Designing an antibody against a bacterial carrier domain

How can an antibody cover a surface where oily side chains sit beside a serine hydroxyl and a charged glutamate? Burying hydrocarbon is generally favorable, but polar groups that lose their water need new partners. This is the problem posed by a largely helical site on a carrier domain-containing protein from Alphaproteobacteria. Nothing here is measured: all structures and binding effects come from a structure prediction model.

Target sequence: MKEIVKRSIEELNELLPMQKKLSIEEKTPLVGEKSSLESIDLVNLFVCLEKNLKEKKNHTLTFDEILQNIEHLKTVGSLELFLTKKFENEKK

Starting antibody Fv: VH: QVQLQQPGAELVKPGASVKLSCKASGYTSFFGEMHWVKQRPGRGLEWIGRIDLSTGITKYNEKFKSKATLTVDKPSSTAYMQLSSLTSEDSAVYYCARLDFFGYRQPWYWGQGTTVTVSS VL: QAVVTQESALTTSPGETVTLTCRSSTGAVTTRGLANWVQEKPDHLFTGLIGGTTNRMPGVPARFSGSLIGNKAALTITGAQTEDEAIYFCALRIGSHTVFGGGTKLTVL

The predicted pose of the binder on its target:
Amino acid sequence: MKEIVKRSIEELNELLPMQKKLSIEEKTPLVGEKSSLESIDLVNLFVCLEKNLKEKKNHTLTFDEILQNIEHLKTVGSLELFLTKKFENEKK
Amino acid sequence: QVQLQQPGAELVKPGASVKLSCKASGYTSFFGEMHWVKQRPGRGLEWIGRIDLSTGITKYNEKFKSKATLTVDKPSSTAYMQLSSLTSEDSAVYYCARLDFFGYRQPWYWGQGTTVTVSS
Amino acid sequence: QAVVTQESALTTSPGETVTLTCRSSTGAVTTRGLANWVQEKPDHLFTGLIGGTTNRMPGVPARFSGSLIGNKAALTITGAQTEDEAIYFCALRIGSHTVFGGGTKLTVL
């Protein structure tokens, strides 16, 4: 899942002005007061994630699932962990 | 779905300030945008600005940058717009409109508006 | 500063198909322009119809659809009804701002 998240952030960064581009580090904030991402930027990130998960892993992620777990998605690292846990259970 | 509650009317004096509220109820997402819109007869709709409900970041129409201040109180799900230094030009109906993100749909929900009357 | 232009008035009849358009002064409307359509009925009754250019709001009748046609956003009413007589505003996101059009008064006779 780490590579999927990395690619999705790189694609988001192409849409962001230089001063808003995110570093791809485990502690980088995504959601909450410490994050520089506006709601539209988060939607764009989740669109990229949905696309990359479907294209690279044939996994389906819905926005409802993201919203239900938003408290666990505060950083890049927590997003990676969430995706890993979610799709490990579905492989079986 | 989301419902936005606004006071029906505010009567205020020239030179004063007023703080308009917009309380969201029903299902609301963690993130979205609250927009504020001014309507006067014959003048159409004017976009005042928006506040991001996740970050509190604001954007203003330059025309209203010194007139309006947007805030949000997340615990009560209430957005506010303060209008300062009121004149007769500020007499209007003011709407809040919430832009949510449900996947790609980006639905808009409108309040019923607050009629502000500035009179001496 | 950016201007959003709509037809000032259109007349249609019950059962007819009518298309309202929304043009930006800054260029072609794209899916990133996030066109939104709202209906105003008497006594300042505002109802959101379309968000994100194409997405019908919950509870909005299926006869309403949003699209891009050429360089413009469009609202199409397929099989107009007498209760559709209203003023229709579009709003576009242009840069970091939202800009409303002047509104289209739709008459259904």

Residues are numbered sequentially along each chain. Initially, heavy-chain F30, F31, F101 and Y104 together cover target V31, I40, V43, V47, L67 and I70. Heavy-chain G32, D52 and I57 meet the polar pair, target E38 and S39. Each candidate is built on and compared with the baseline, the best design so far.

Candidate 1. What does heavy-chain G32Q/D52K do to the starting design?

Prediction: Modelled binding is reduced. In the baseline, the G32 backbone and D52 both hydrogen-bond to target S39. Lysine would remove a like-charge pairing with target E38, but both new side chains are longer and may crowd the serine. The candidate has no reliable pose in which to check this.

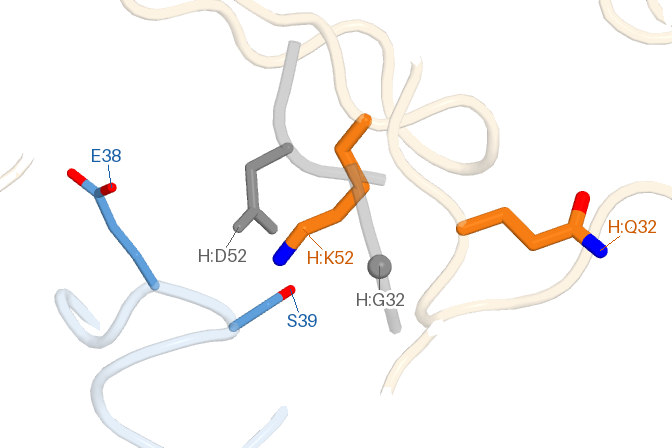
Heavy-chain G32Q/D52K beside target E38 and S39, with old side chains gray, new ones orange and target residues blue. Only one of the repeated predictions is pictured each time, with dashes for its possible hydrogen bonds; the text goes by what most predictions agree on, which may be fewer bonds.

Candidate 2. How does heavy-chain G32A fare with light-chain S96G?

Prediction: Predicted affinity rises sharply, making this the baseline. A32 only grazes target S39, without glycine's backbone hydrogen bond, and heavy-chain T55 replaces D52 in packing against target E38. Light-chain position 96 has no persistent contact before or after. These contacts do not explain the gain, and neither substitution can be credited alone.

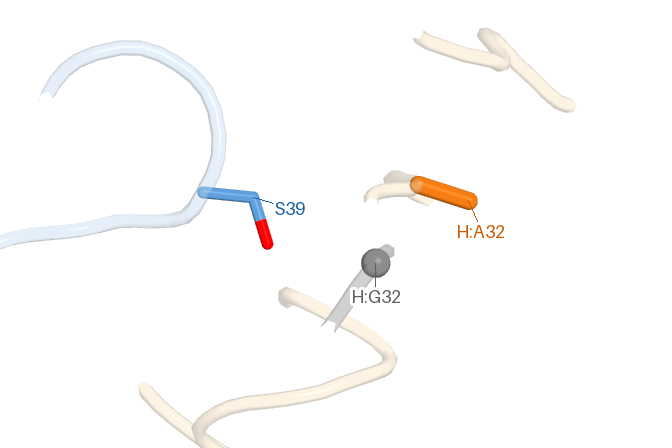
Heavy-chain G32A beside target S39.

Candidate 3. What follows from heavy-chain F31W/D52F?

Prediction: Expected binding is greatly reduced. Baseline F31 nestles among target S39, L42, V43, F46 and L67, where tryptophan may be too bulky. Phenylalanine at 52 cannot reproduce aspartate's hydrogen bonds to target S39. No dependable complex emerges, so both explanations are inferences.

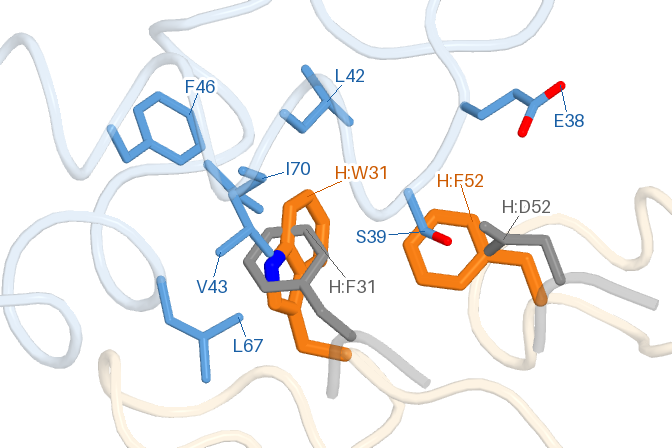
Heavy-chain F31W/D52F with target E38, S39, L42, V43, F46, L67 and I70.

Candidate 4. What is the effect of heavy-chain A32G/D52L?

Prediction: Predicted affinity falls steeply, and the pose becomes uncertain. Position 32, beside target S39, reverts to glycine. Leucine roughly preserves the shape of D52 but cannot accept hydrogen bonds from that serine, a plausible cost.

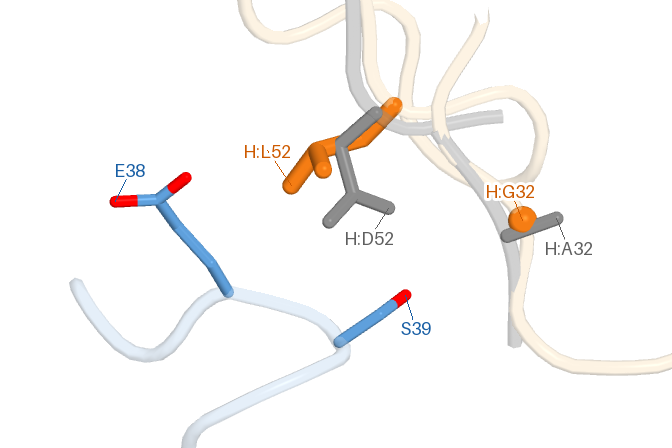
Heavy-chain A32G/D52L overlaid on the baseline pose near target E38 and S39.

Candidate 5. How does heavy-chain D52N/I57W compare?

Prediction: The pair is predicted to diminish binding greatly, leaving no trustworthy pose. Asparagine removes the charge near target E38 but may be a poorer hydrogen-bond acceptor for target S39. Alternatively, tryptophan may not fit where I57 rests against E38.

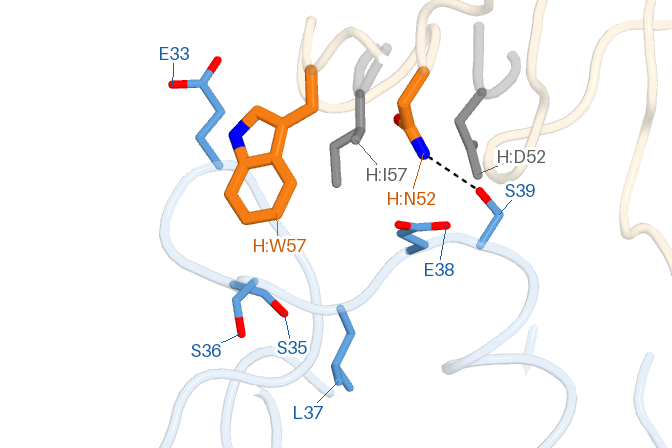
Heavy-chain D52N/I57W with target E33 and S35 through S39.

Candidate 6. What happens when heavy-chain S54N accompanies light-chain R93Y?

Prediction: Modelled binding is much reduced. In the baseline, S54 hydrogen-bonds to target S39 and R93 brushes target I40. The model cannot place the candidate reliably, so the roles of the larger amide and the lost positive charge are unresolved.

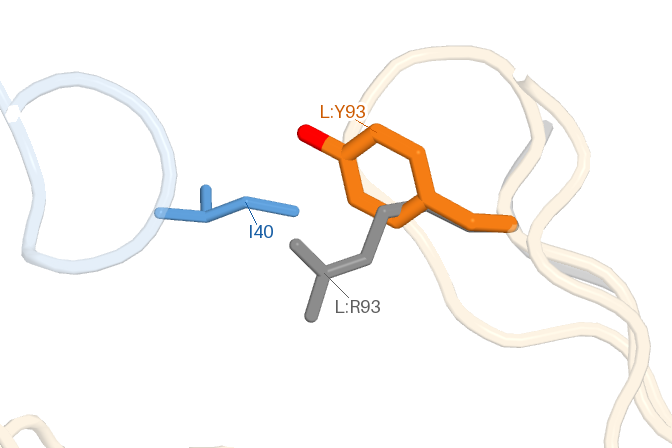
Light-chain R93Y overlaid on the baseline pose beside target I40.

Candidate 7. What about heavy-chain F31Q with light-chain L34M?

Prediction: There is a large fall in predicted affinity. M34 lies against target I40 just as leucine does. Q31, however, only skims target S39, L42 and L67 and loses V43 and F46, while heavy-chain F30, S54 and T55 also lose contacts. A polar amide probably substitutes poorly for a ring on this oily patch.

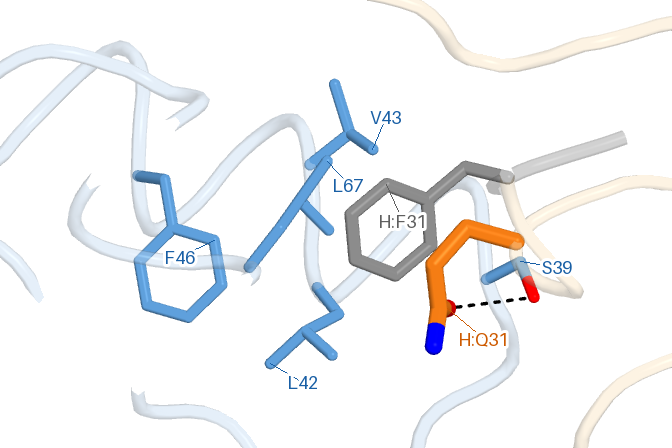
Heavy-chain F31Q among target S39, L42, V43, F46 and L67.

Candidate 8. How does the interface respond to heavy-chain S54E/I57R?

Prediction: Computed binding is strongly reduced, with no settled pose. Arginine could in principle pair with target E38, which I57 touches. But glutamate replaces a small hydroxyl partner of target S39 with another acid near E38, which may be unfavorable.

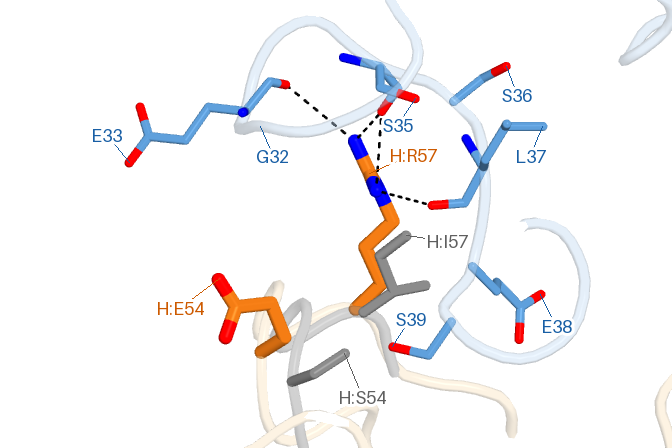
Heavy-chain S54E/I57R with target G32, E33 and S35 through S39.

Candidate 9. What does heavy-chain F31L/D52N do?

Prediction: Predicted affinity falls far below the baseline. Leucine offers less surface than F31 to the patch around target V43, and asparagine alters the hydrogen-bonding group facing target S39. Either could matter, but the pose is too uncertain to tell.

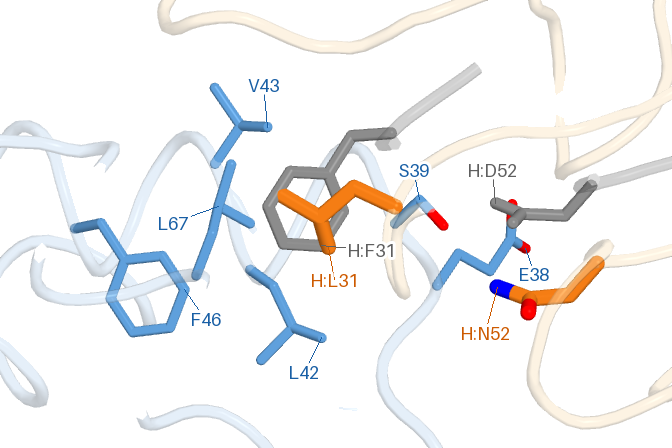
Heavy-chain F31L/D52N with target E38, S39, L42, V43, F46 and L67.

Candidate 10. What if heavy-chain F31L comes with light-chain R93Y?

Prediction: Expected binding is again greatly reduced, without a credible pose. The ring on the target's hydrophobic patch is gone, as is the arginine near target I40. Two losses sharing F31L suggest that hydrophobicity alone is insufficient there, although R93Y also appears in two losses.

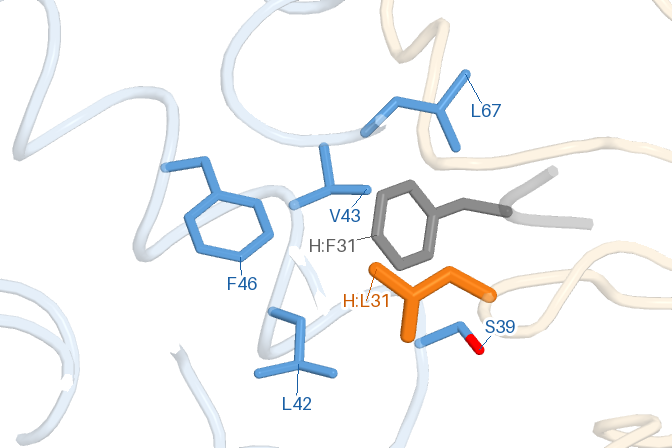
Heavy-chain F31L among target S39, L42, V43, F46 and L67.

Candidate 11. What comes of heavy-chain R50G/Y104E?

Prediction: Predicted binding is essentially unchanged, so the baseline stays. Glycine gives up the R50 salt bridge to target E38, while E104 keeps tyrosine's contact with target V47. Heavy-chain F30 shifts from target L67 to I70, and heavy-chain F31 gains target F63 and I70. This repacking may offset the lost bridge, or the bridge may contribute little.

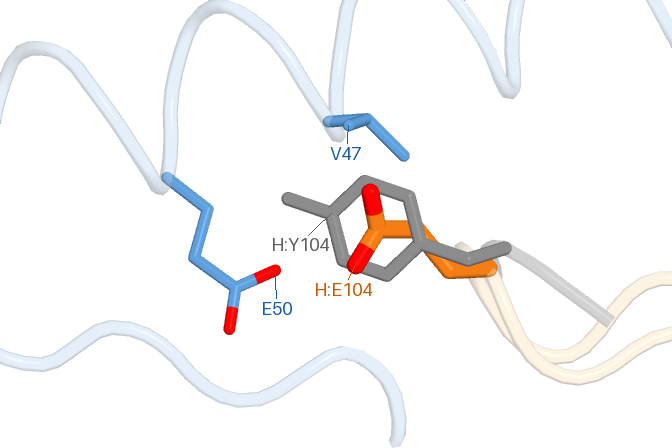
Heavy-chain Y104E near target V47 and E50.

Candidate 12. How does heavy-chain S54F/F102Y fare?

Prediction: The pair is predicted to boost binding and becomes the baseline. Position 54 trades its hydrogen bond to target S39 for packing against target V31 and L42. Neither residue at 102 makes lasting contact. Burial of the new ring is the likelier cause, though it is not tested alone.

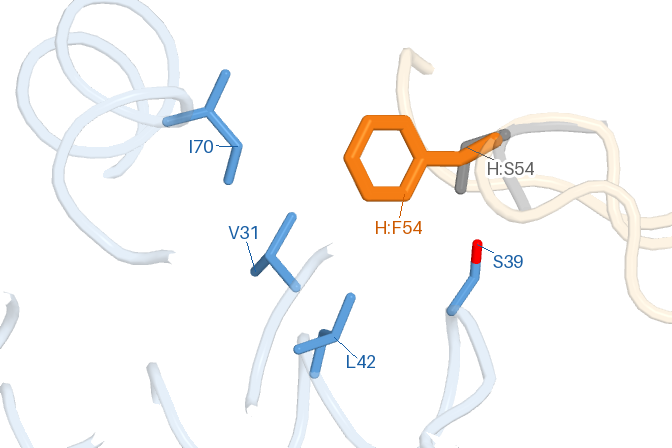
Heavy-chain S54F with target V31, S39, L42 and I70.

Candidate 13. What results from heavy-chain Y104Q with light-chain L34R?

Prediction: Modelled affinity holds about level, and neither substitution is kept. Q104 still meets target V47. R34 retains leucine's contact with target I40 and adds a hydrogen bond to target N44, while light-chain R93 settles against I40. The new bond may merely repay the cost of shedding water.

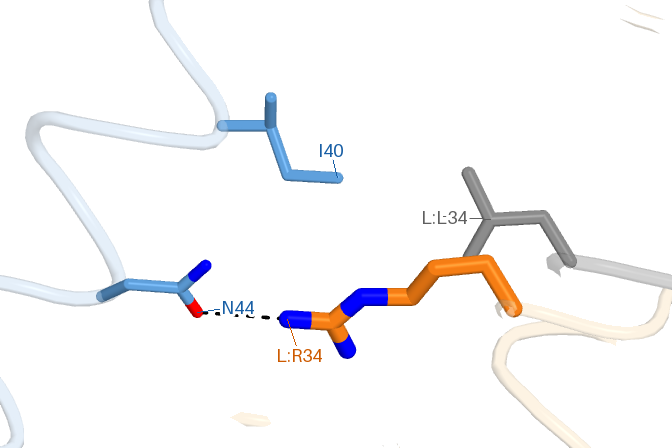
Light-chain L34R beside target I40 and N44.

Candidate 14. What is the effect of heavy-chain Y104Q/P107E?

Prediction: Predicted binding is improved, and both substitutions enter the baseline. Q104 preserves the contact with target V47, and position 107 has no stable contact either way. Heavy-chain F31 now reaches target F63, and light-chain R93 rests on target I40. Replacing proline may let the loop rearrange, but P107E is not isolated.

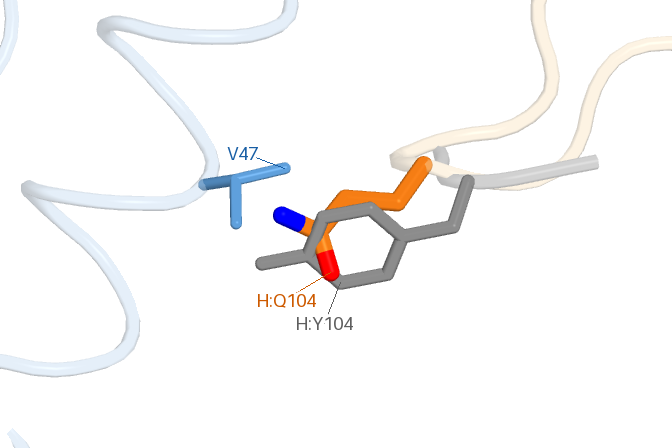
Heavy-chain Y104Q beside target V47.

Candidate 15. What happens with heavy-chain F31D/F54L?

Prediction: Computed affinity falls sharply, and no reliable pose remains. Aspartate puts a charge where F31 meets the target's hydrophobic patch, which is probably costly. Leucine may also cover target V31 and L42 less well than F54.

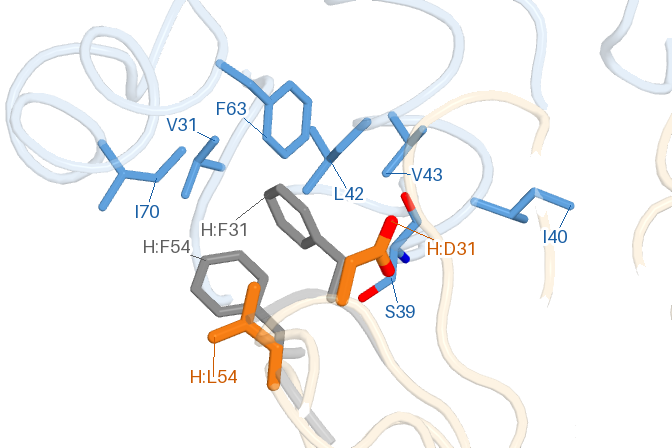
Heavy-chain F31D/F54L overlaid on the baseline pose with target V31, S39, I40, L42, V43, F63 and I70.

Candidate 16. How does heavy-chain R50I/I57H compare?

Prediction: Predicted binding is reduced. The R50 salt bridge to target E38 disappears. H57 keeps isoleucine's packing there and gains a hydrogen bond to E38, as does heavy-chain T55. These bonds may not replace the charge pair, although candidate 11 shows that losing the bridge need not be costly.

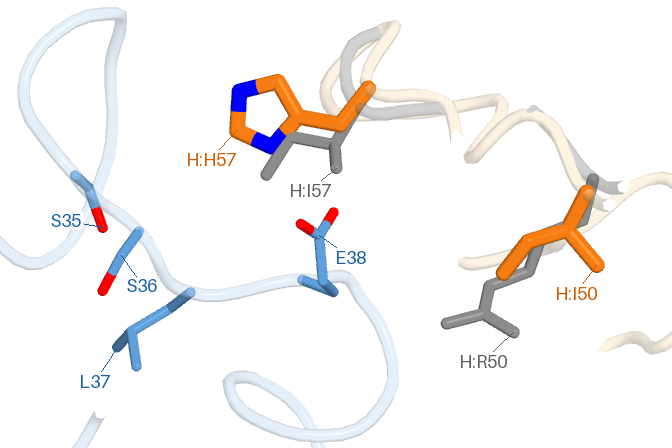
Heavy-chain R50I/I57H with target S35, S36, L37 and E38.

Candidate 17. What does heavy-chain R50N/F54I do?

Prediction: It is predicted to diminish binding greatly. I54 loses the ring's contacts with target V31 and L42 and only grazes S39. N50 loses the salt bridge to target E38, but heavy-chain K59 forms one instead, so lost hydrophobic packing seems the likelier cause.

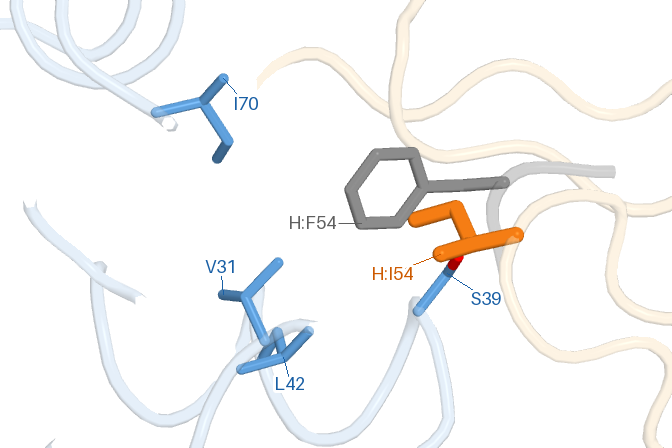
Heavy-chain F54I with target V31, S39, L42 and I70.

The best design overall is candidate 14, carrying heavy-chain G32A/S54F/F102Y/Y104Q/P107E and light-chain S96G. Its predicted binding is greatly improved over the start, and its interface is modelled with confidence.

Final sequence: VH: QVQLQQPGAELVKPGASVKLSCKASGYTSFFAEMHWVKQRPGRGLEWIGRIDLFTGITKYNEKFKSKATLTVDKPSSTAYMQLSSLTSEDSAVYYCARLDFYGQRQEWYWGQGTTVTVSS VL: QAVVTQESALTTSPGETVTLTCRSSTGAVTTRGLANWVQEKPDHLFTGLIGGTTNRMPGVPARFSGSLIGNKAALTITGAQTEDEAIYFCALRIGGHTVFGGGTKLTVL

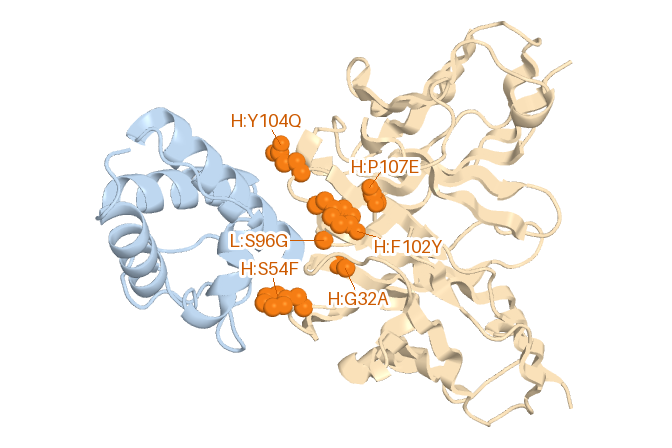
The final complex, with the target pale blue, the antibody pale orange and side chains that differ from the start as orange spheres.

The predictions favor phenyl rings on this target's hydrophobic surface: heavy-chain F31 against target L42, V43, F46, F63 and L67, and heavy-chain F54 against target V31 and L42. Around them, heavy-chain F30 covers target L67, while heavy-chain F101 and light-chain L34 cover target I40.

At the polar pair, they favor heavy-chain D52 as a hydrogen-bond acceptor for target S39, despite the nearby charge of target E38. Heavy-chain R50 and light-chain R93 form salt bridges with that glutamate, though R50 is dispensable in one setting. Alanine at heavy-chain 32 is favored together with glycine at light-chain 96, and heavy-chain 104 reaches target V47 with either aromatic or polar side chains.

The predictions argue against replacing heavy-chain F31 or D52, exchanging heavy-chain F54 for an aliphatic residue, or putting tyrosine at light-chain 93. Because every substitution comes with a partner, these preferences are inferred from patterns across candidates.